F18 lies among the helical residues that form this site on a PIN domain-containing protein from an unclassified Candidatus Bathyarchaeota archaeon. The surface mixes greasy side chains such as L28, M68 and I35 with charged ones such as E20, R31, D72 and D75. Every structure and binding effect here comes from computation, not experiment.

Target: MAGRAEAVIDASVVVKWFSEEEGTQSALKLRGEHIDGVMTLMAPDLLLYEVANALRYKPGFNEEKVGMAIGDLMDIQIDLIVPSRELVERSTALAYEYDITVYDSCYLALSEAMGVSLQTSDKRFYDNAKASGRLEHI

Starting nanobody: QVQLQESGGGLVQAGGSLRLSCKASGILLSEVTTTWYRQAPGKERELVALIYKSGIVITVDSVKGRFTISRDNVQNTVYLEMNNLKPEDTAVYYCNAIVFSLKPKYWGQGTQVTVSS

Here is the predicted structure of the unmutated complex.
Amino acid sequence: MAGRAEAVIDASVVVKWFSEEEGTQSALKLRGEHIDGVMTLMAPDLLLYEVANALRYKPGFNEEKVGMAIGDLMDIQIDLIVPSRELVERSTALAYEYDITVYDSCYLALSEAMGVSLQTSDKRFYDNAKASGRLEHI
Amino acid sequence: QVQLQESGGGLVQAGGSLRLSCKASGILLSEVTTTWYRQAPGKERELVALIYKSGIVITVDSVKGRFTISRDNVQNTVYLEMNNLKPEDTAVYYCNAIVFSLKPKYWGQGTQVTVSS
């Protein structure tokens, strides 16, 4: 495999790796492609906190189970990107452009910087920022 | 060295039940994620259930409420309990083990499940 596809994913997708909900099968397909080496998945390092926070509010989760899920997530070895000044500045500009939070726009800014699509299961985020041409709703 | 052996398949009438086993040697299933896949003739392999090393389980919509994945660490075996079987569940069922830190993947040879109407 001389080259492999790359994508940014957000917390809405990753949460489905640990929760049975609508879209879980599609989200698990992306997970499988990453594990198989067909797809390289990346995200801002904010991802870990967003997933922990989302799982905290899911039925059947408690402190211990959230910790377990985060451990399982880290074992998957998604490429987690630390913020740079340039990335945060671009995230801010995109937040104003699409009227979205910086917490959402940092994923979009990363996808822009890497020249790859952003895979999201968040319909509202998708609808607000689809004019960027970078989002795939799954 | 690492081997996964599926068993428990067979022919069953619709509405029936089967329990598949994935017994491992050379690897501890408590230290890996174990996944059951199935592949029907002419179709792509599809994930049906998984259990993380942590014990968190996920079952896909098409089998939710009918299939249950579990792990017995003493027997080093992962099970797939399949209830209320339907003809569309007919497939070869494979277990898969993934060591995340090393990214090797191990597959069994598969066990045939055939559900007659």

Numbering is sequential, not Kabat. Swapped residues are the binder's, and the residues they touch are the target's.

## Variant 1

L50Y, Y52R, F100W and S101G come together. Y52 hydrogen-bonds to R31 and the W17 backbone and lies against F18, R31 and D72. F100 covers I35, D75 and I76, while L50 and S101 only graze the target.

The predicted interface is far worse than the start's, with no reliable pose. An arginine facing R31 may be repelled.

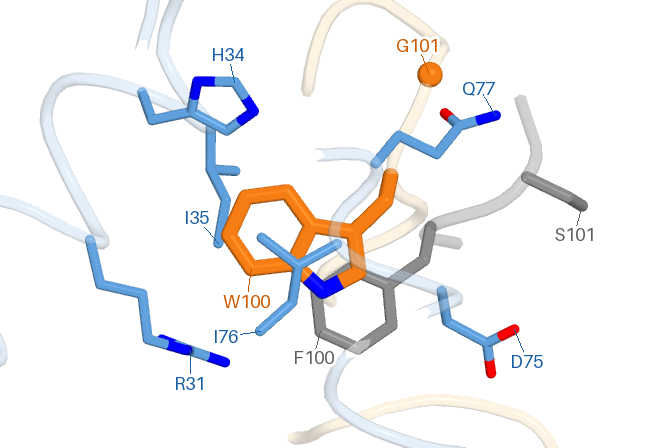
F100W and S101G on the earlier pose near target I35 and D75, with old side chains gray, new ones orange and target residues blue. Here and below, any dashes link polar atoms that lie close in one sampled model; the discussion ignores those that don't recur across predictions.

## Variant 2

The swaps are I56L, I58M, T59I and K103R. I56 rests on K65, M68 and A69, I58 spans W17 to E20, T59's backbone bonds to E20, and K103 touches Q77.

These probably leave binding much weaker. R103 bonds to H34 and M58 keeps the old contacts, but L56 trades K65 and M68 for F18, and I59 loses the E20 bond. Either loss could contribute.

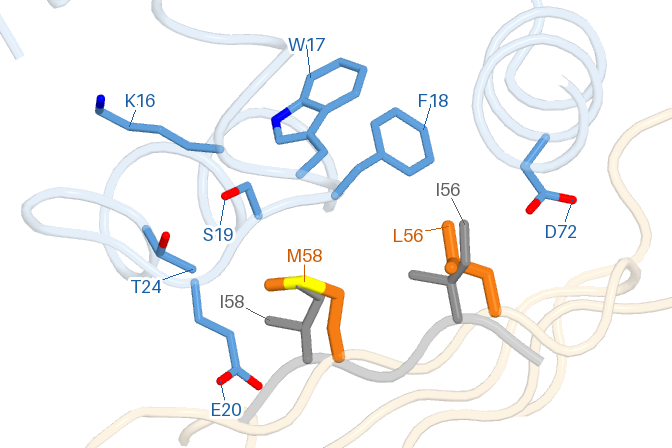
I58M and I56L near target W17, F18 and E20.

## Variant 3

L50M, Y52T, I56V and T59G alter CDR2, where L50 grazes L28 and R31, Y52 bonds to W17 and R31, I56 meets M68, and T59 holds E20.

The prediction is a much poorer binder, without a dependable pose. Threonine is probably too short to replace tyrosine's bonds.

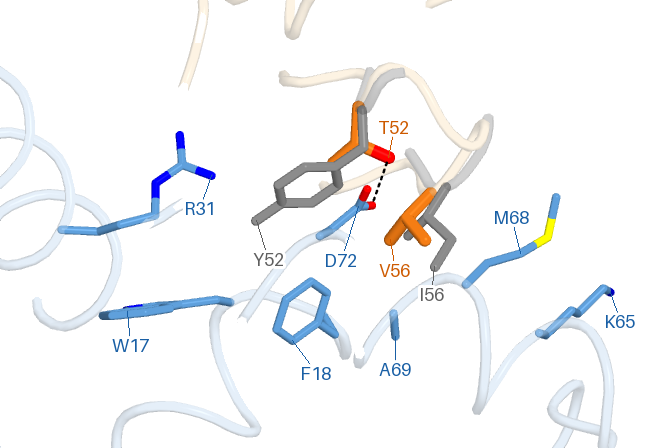
Y52T and I56V near target W17, R31 and M68.

## Variant 4

K53G replaces a lysine salt-bridged to D75, and I56D an isoleucine lying on M68 and A69.

The pair likely loses heavily on binding, and its placement is uncertain. Glycine cannot pair with D75, and aspartate would bring charge to a greasy patch near acidic D72.

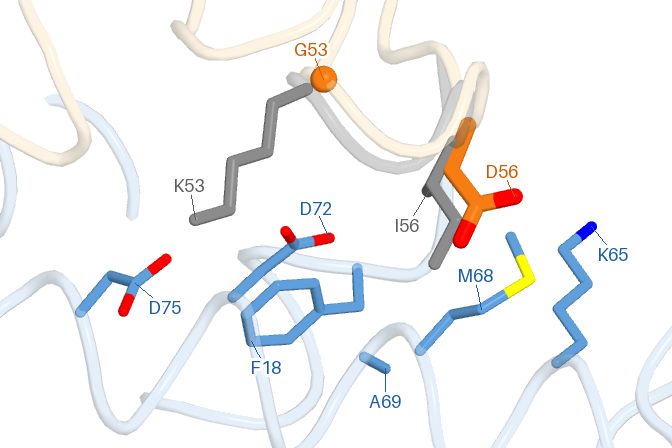
I56D and K53G on the earlier pose near target M68, D72 and D75.

## Variant 5

This variant carries I58V, F100M, K103R and P104L. I58 spans W17 to E20, F100 covers I35, D75 and I76, K103 touches Q77, and P104 has no lasting contact.

The modelled interface is better, and these four swaps form the new working design. V58 touches only F18, M100 keeps the same partners, and L104 stays clear. R103 meets I35 and bonds to H34 and the I76 backbone. Binder E46 gains a bond to Q25, and T59 and K64 gain bonds to E20, though K64's salt bridge goes. The added hydrogen bonds may explain the gain, but no swap is isolated.

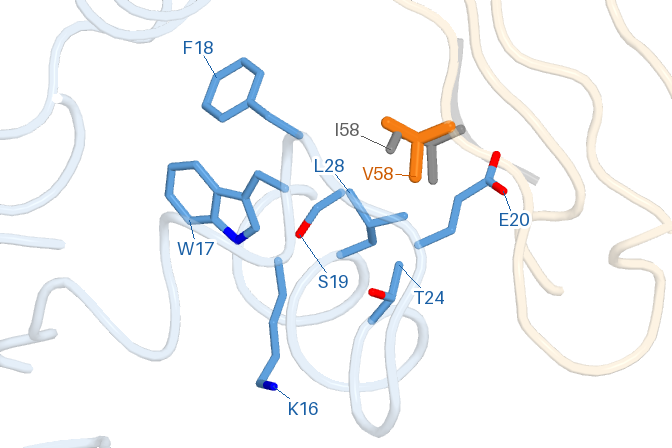
I58V near target W17, F18 and E20.

## Variant 6

Y52F removes the hydroxyl from the residue bonded to W17 and R31. R103Y replaces the arginine bonded to H34 and I76.

The binder probably holds less tightly. F52 still meets F18 and D72, and Y103 keeps the I76 bond, but the bonds to W17, R31 and H34 vanish, a plausible cost.

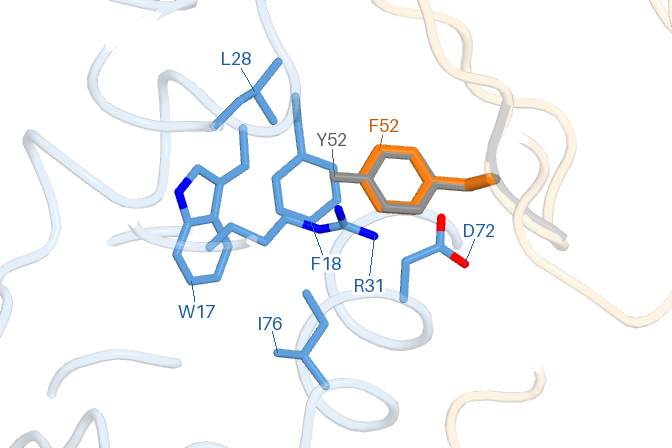
Y52F near target W17, F18 and R31.

## Variant 7

Y52F and R103Y return with I56V and S101N. The old residues engage W17 and R31, H34 and I76, M68 and A69, and Q77, respectively.

The result is a far weaker predicted binder with no trustworthy pose. Since the first two swaps alone cost less, I56V, S101N or both seem to add harm.

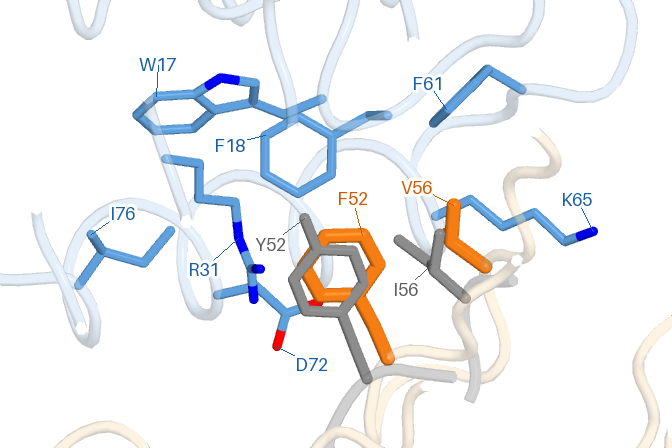
Y52F and I56V near target W17, R31 and K65.

## Variant 8

The swaps are L50W, I56M, S101M and K105A. L50 now rests on L28, I56 lies along K65, M68 and A69, S101's backbone bonds to Q77, and K105 pairs with D36.

Against the working design, the set likely loses by a wide margin. W50 adds T24, M56 adds F61 and M101 meets D75, but the D36 salt bridge and several hydrogen bonds disappear. Extra bulk apparently cannot repay those losses.

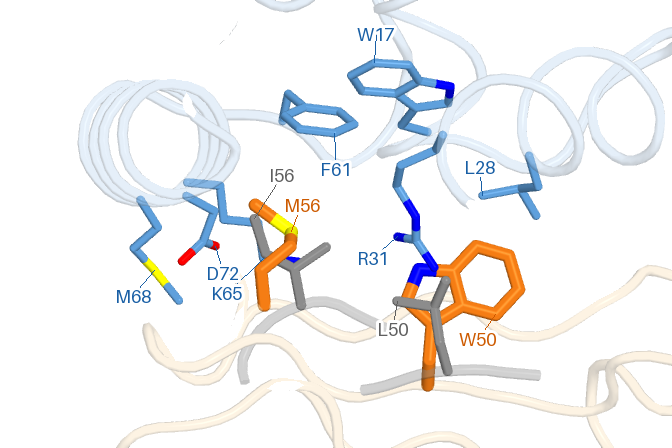
I56M and L50W near target L28, F61 and M68.

## Variant 9

Y52I changes the ring between F18 and R31, and M100L the side chain covering I35 and I76.

The computed interface is much worse, and no firm pose emerges. Isoleucine offers neither ring nor hydroxyl, a likely cause, though leucine's share is unknown.

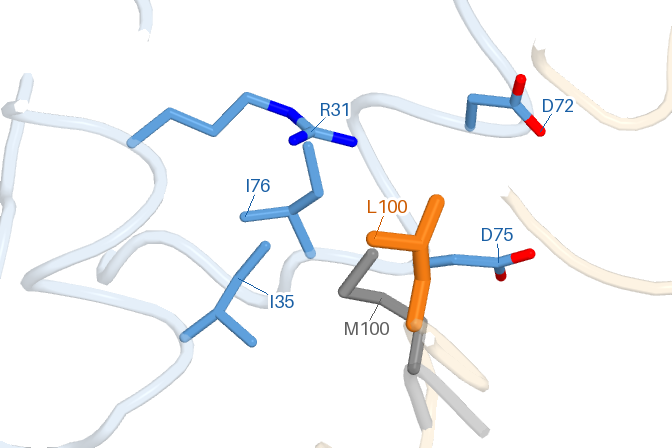
M100L near target I35, D75 and I76.

## Variant 10

T59I replaces a threonine bonded to E20 through both backbone and side chain. R103P replaces the arginine reaching H34, I35 and I76.

Binding is probably weaker. I59 retains only the backbone bond, and P103 just brushes I35. Neither side chain can donate a hydrogen bond, which may account for the drop.

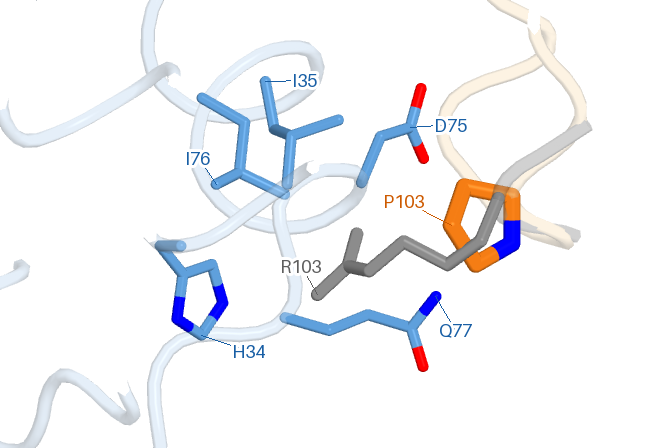
R103P near target H34, I35 and I76.

## Variant 11

I98V and S101R alter CDR3, where I98 touches I35 and S101's backbone bonds to Q77.

The prediction is a better binder, and both swaps join the working design. V98 still touches I35. R101 keeps the Q77 bond and lies against D75, forming a salt bridge. That charge pair is the likelier source of the gain, although the swaps are not tested apart.

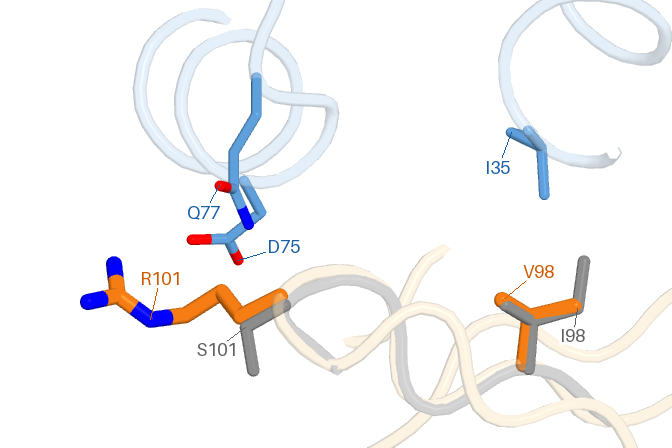
S101R and I98V near target I35, D75 and Q77.

## Variant 12

S54G, T59F, R101F and R103H replace residues bonded to D72, E20, D75 and H34, respectively.

The variant likely loses badly on binding. G54 hardly reaches the target, while F59, F101 and H103 keep hydrogen bonds involving backbone but lose the side-chain pairings. The site seems to need those polar partners.

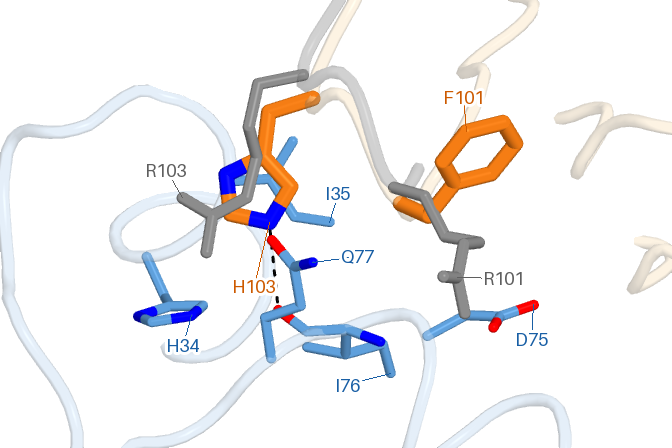
R103H and R101F near target H34, D75 and Q77.

## Variant 13

The swaps are Y52N, K53W, I56V and M100A. Y52 bonds to W17 and R31, K53 pairs with D75, I56 meets M68, and M100 covers I35.

The predicted interface is far poorer, with the pose unresolved. Three side chains shrink and a charge goes, so blame may be shared.

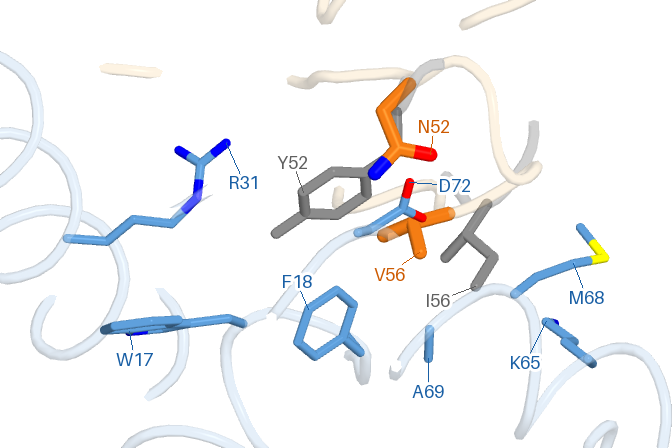
I56V and Y52N on the earlier pose near target F18, R31 and M68.

## Variant 14

K53R lengthens the partner of D75, and V58P changes the residue touching F18.

Together they probably loosen binding. R53 pairs with both D72 and D75, and P58 adds W17. However, binder T59's backbone bond moves from E20 to T24, and framework contacts with Q25 and L28 are lost. Proline may be distorting the neighbouring strand.

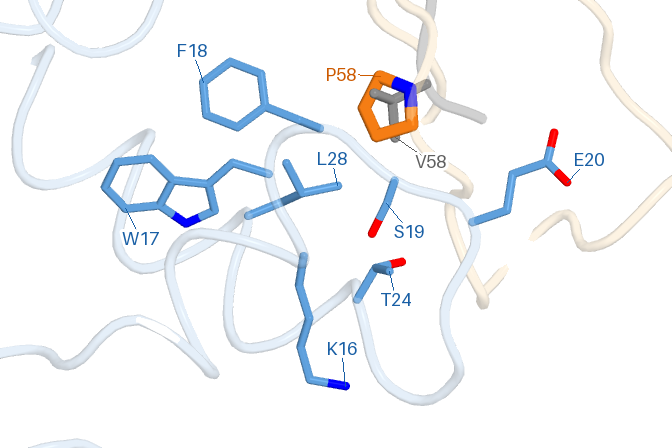
V58P near target F18, E20 and T24.

## Variant 15

Y52F, V58I, R101M and R103S replace residues engaging W17 and R31, F18, D75 and H34, respectively.

This is a much weaker binder by prediction. I58 again spans W17 to E20, but F52 loses tyrosine's bonds, M101 only touches Q77, and S103 has no stable contact. The lost polar links probably outweigh the added packing.

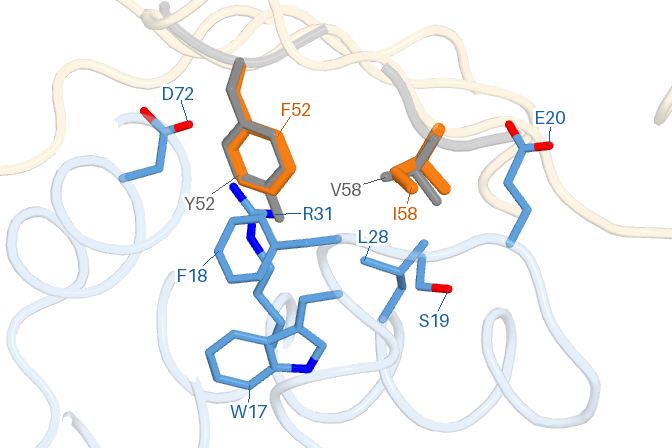
V58I and Y52F near target W17, F18 and R31.

## Variant 16

L50G removes the side chain on L28, and Y52L replaces the ring contacting W17, F18, R31 and D72.

The pair likely falls far behind the working design on binding. G50 makes no lasting contact and L52 keeps only F18, presumably leaving the centre of the interface underfilled.

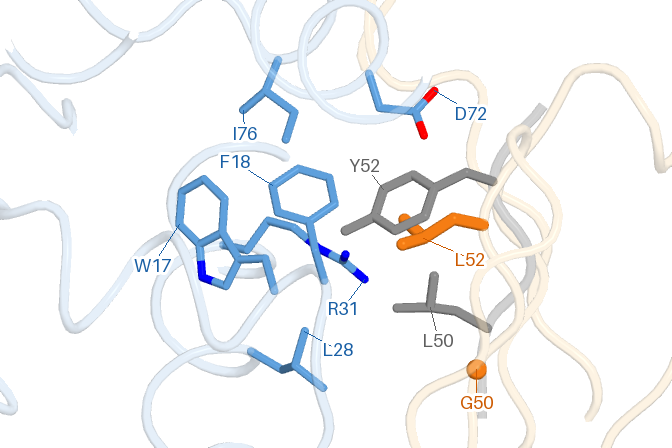
Y52L and L50G near target F18, L28 and R31.

## Variant 17

The swaps are L50Y, S54N, V58I and K105T. L50 touches L28, S54 bonds to D72, V58 meets F18, and K105 pairs with D36.

The modelled interface is much worse and lacks a credible pose. Threonine cannot form the salt bridge, but there are no contacts to explain the rest.

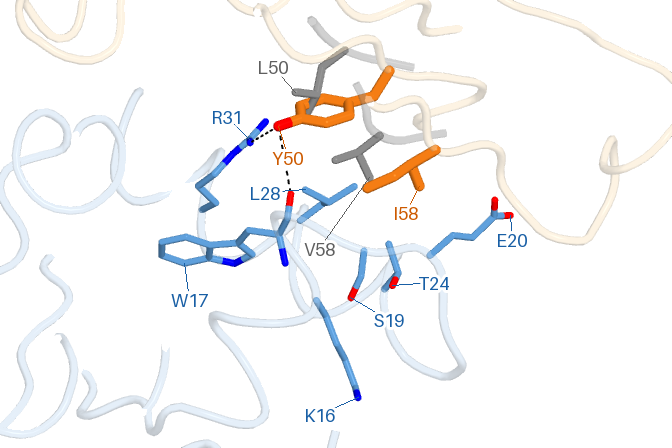
V58I and L50Y near target W17, E20 and L28.

## Variant 18

T33V changes a CDR1 residue that grazes R31. S54L replaces a serine that touches M68 and bonds to D72.

Binding is probably far weaker. V33 still grazes R31, while L54 lies on M68, G71 and D72 and bonds to D72 only through its backbone. Binder Y52's packing on R31 and one T59 bond to E20 also go. Losing serine's hydroxyl is a plausible cause.

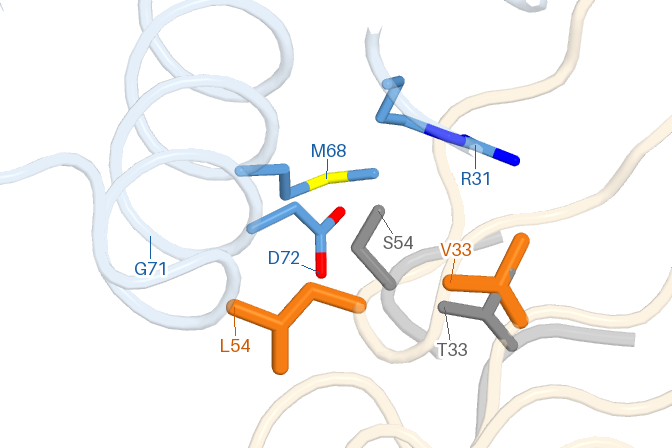
S54L and T33V near target R31, M68 and D72.

## What the target wants

The best design is variant 11, which carries I58V, I98V, F100M, S101R, K103R and P104L. It is predicted to bind better than the start, with a confidently modelled interface.

Final nanobody: QVQLQESGGGLVQAGGSLRLSCKASGILLSEVTTTWYRQAPGKERELVALIYKSGIVVTVDSVKGRFTISRDNVQNTVYLEMNNLKPEDTAVYYCNAVVMRLRLKYWGQGTQVTVSS

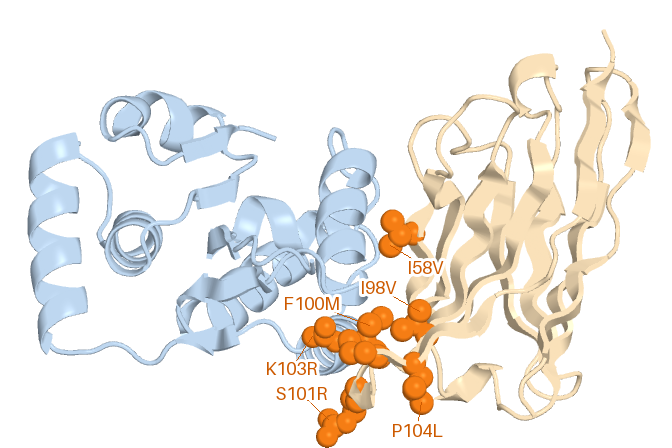
The final complex, with the target pale blue, the binder pale orange and changed side chains as orange spheres.

The predictions favor keeping the core of CDR2. Binder Y52 offers a ring to F18 and hydrogen bonds to W17 and R31. L50 and I56 supply mid-sized greasy side chains for L28 and M68, while the small hydroxyl residues S54 and T59 suit D72 and E20. Every variant altering these positions fares worse, though always with other swaps present.

The predictions also favor positive charges facing the target's acids, with K53 and R101 at D75 and K105 at D36. R103 supplies bonds to H34 and I76, and modest hydrophobic residues at 58, 98 and 100 cover F18 and I35. They argue against trading polar bonds for greasy bulk, placing an acid at 56, or putting proline at 58 or 103.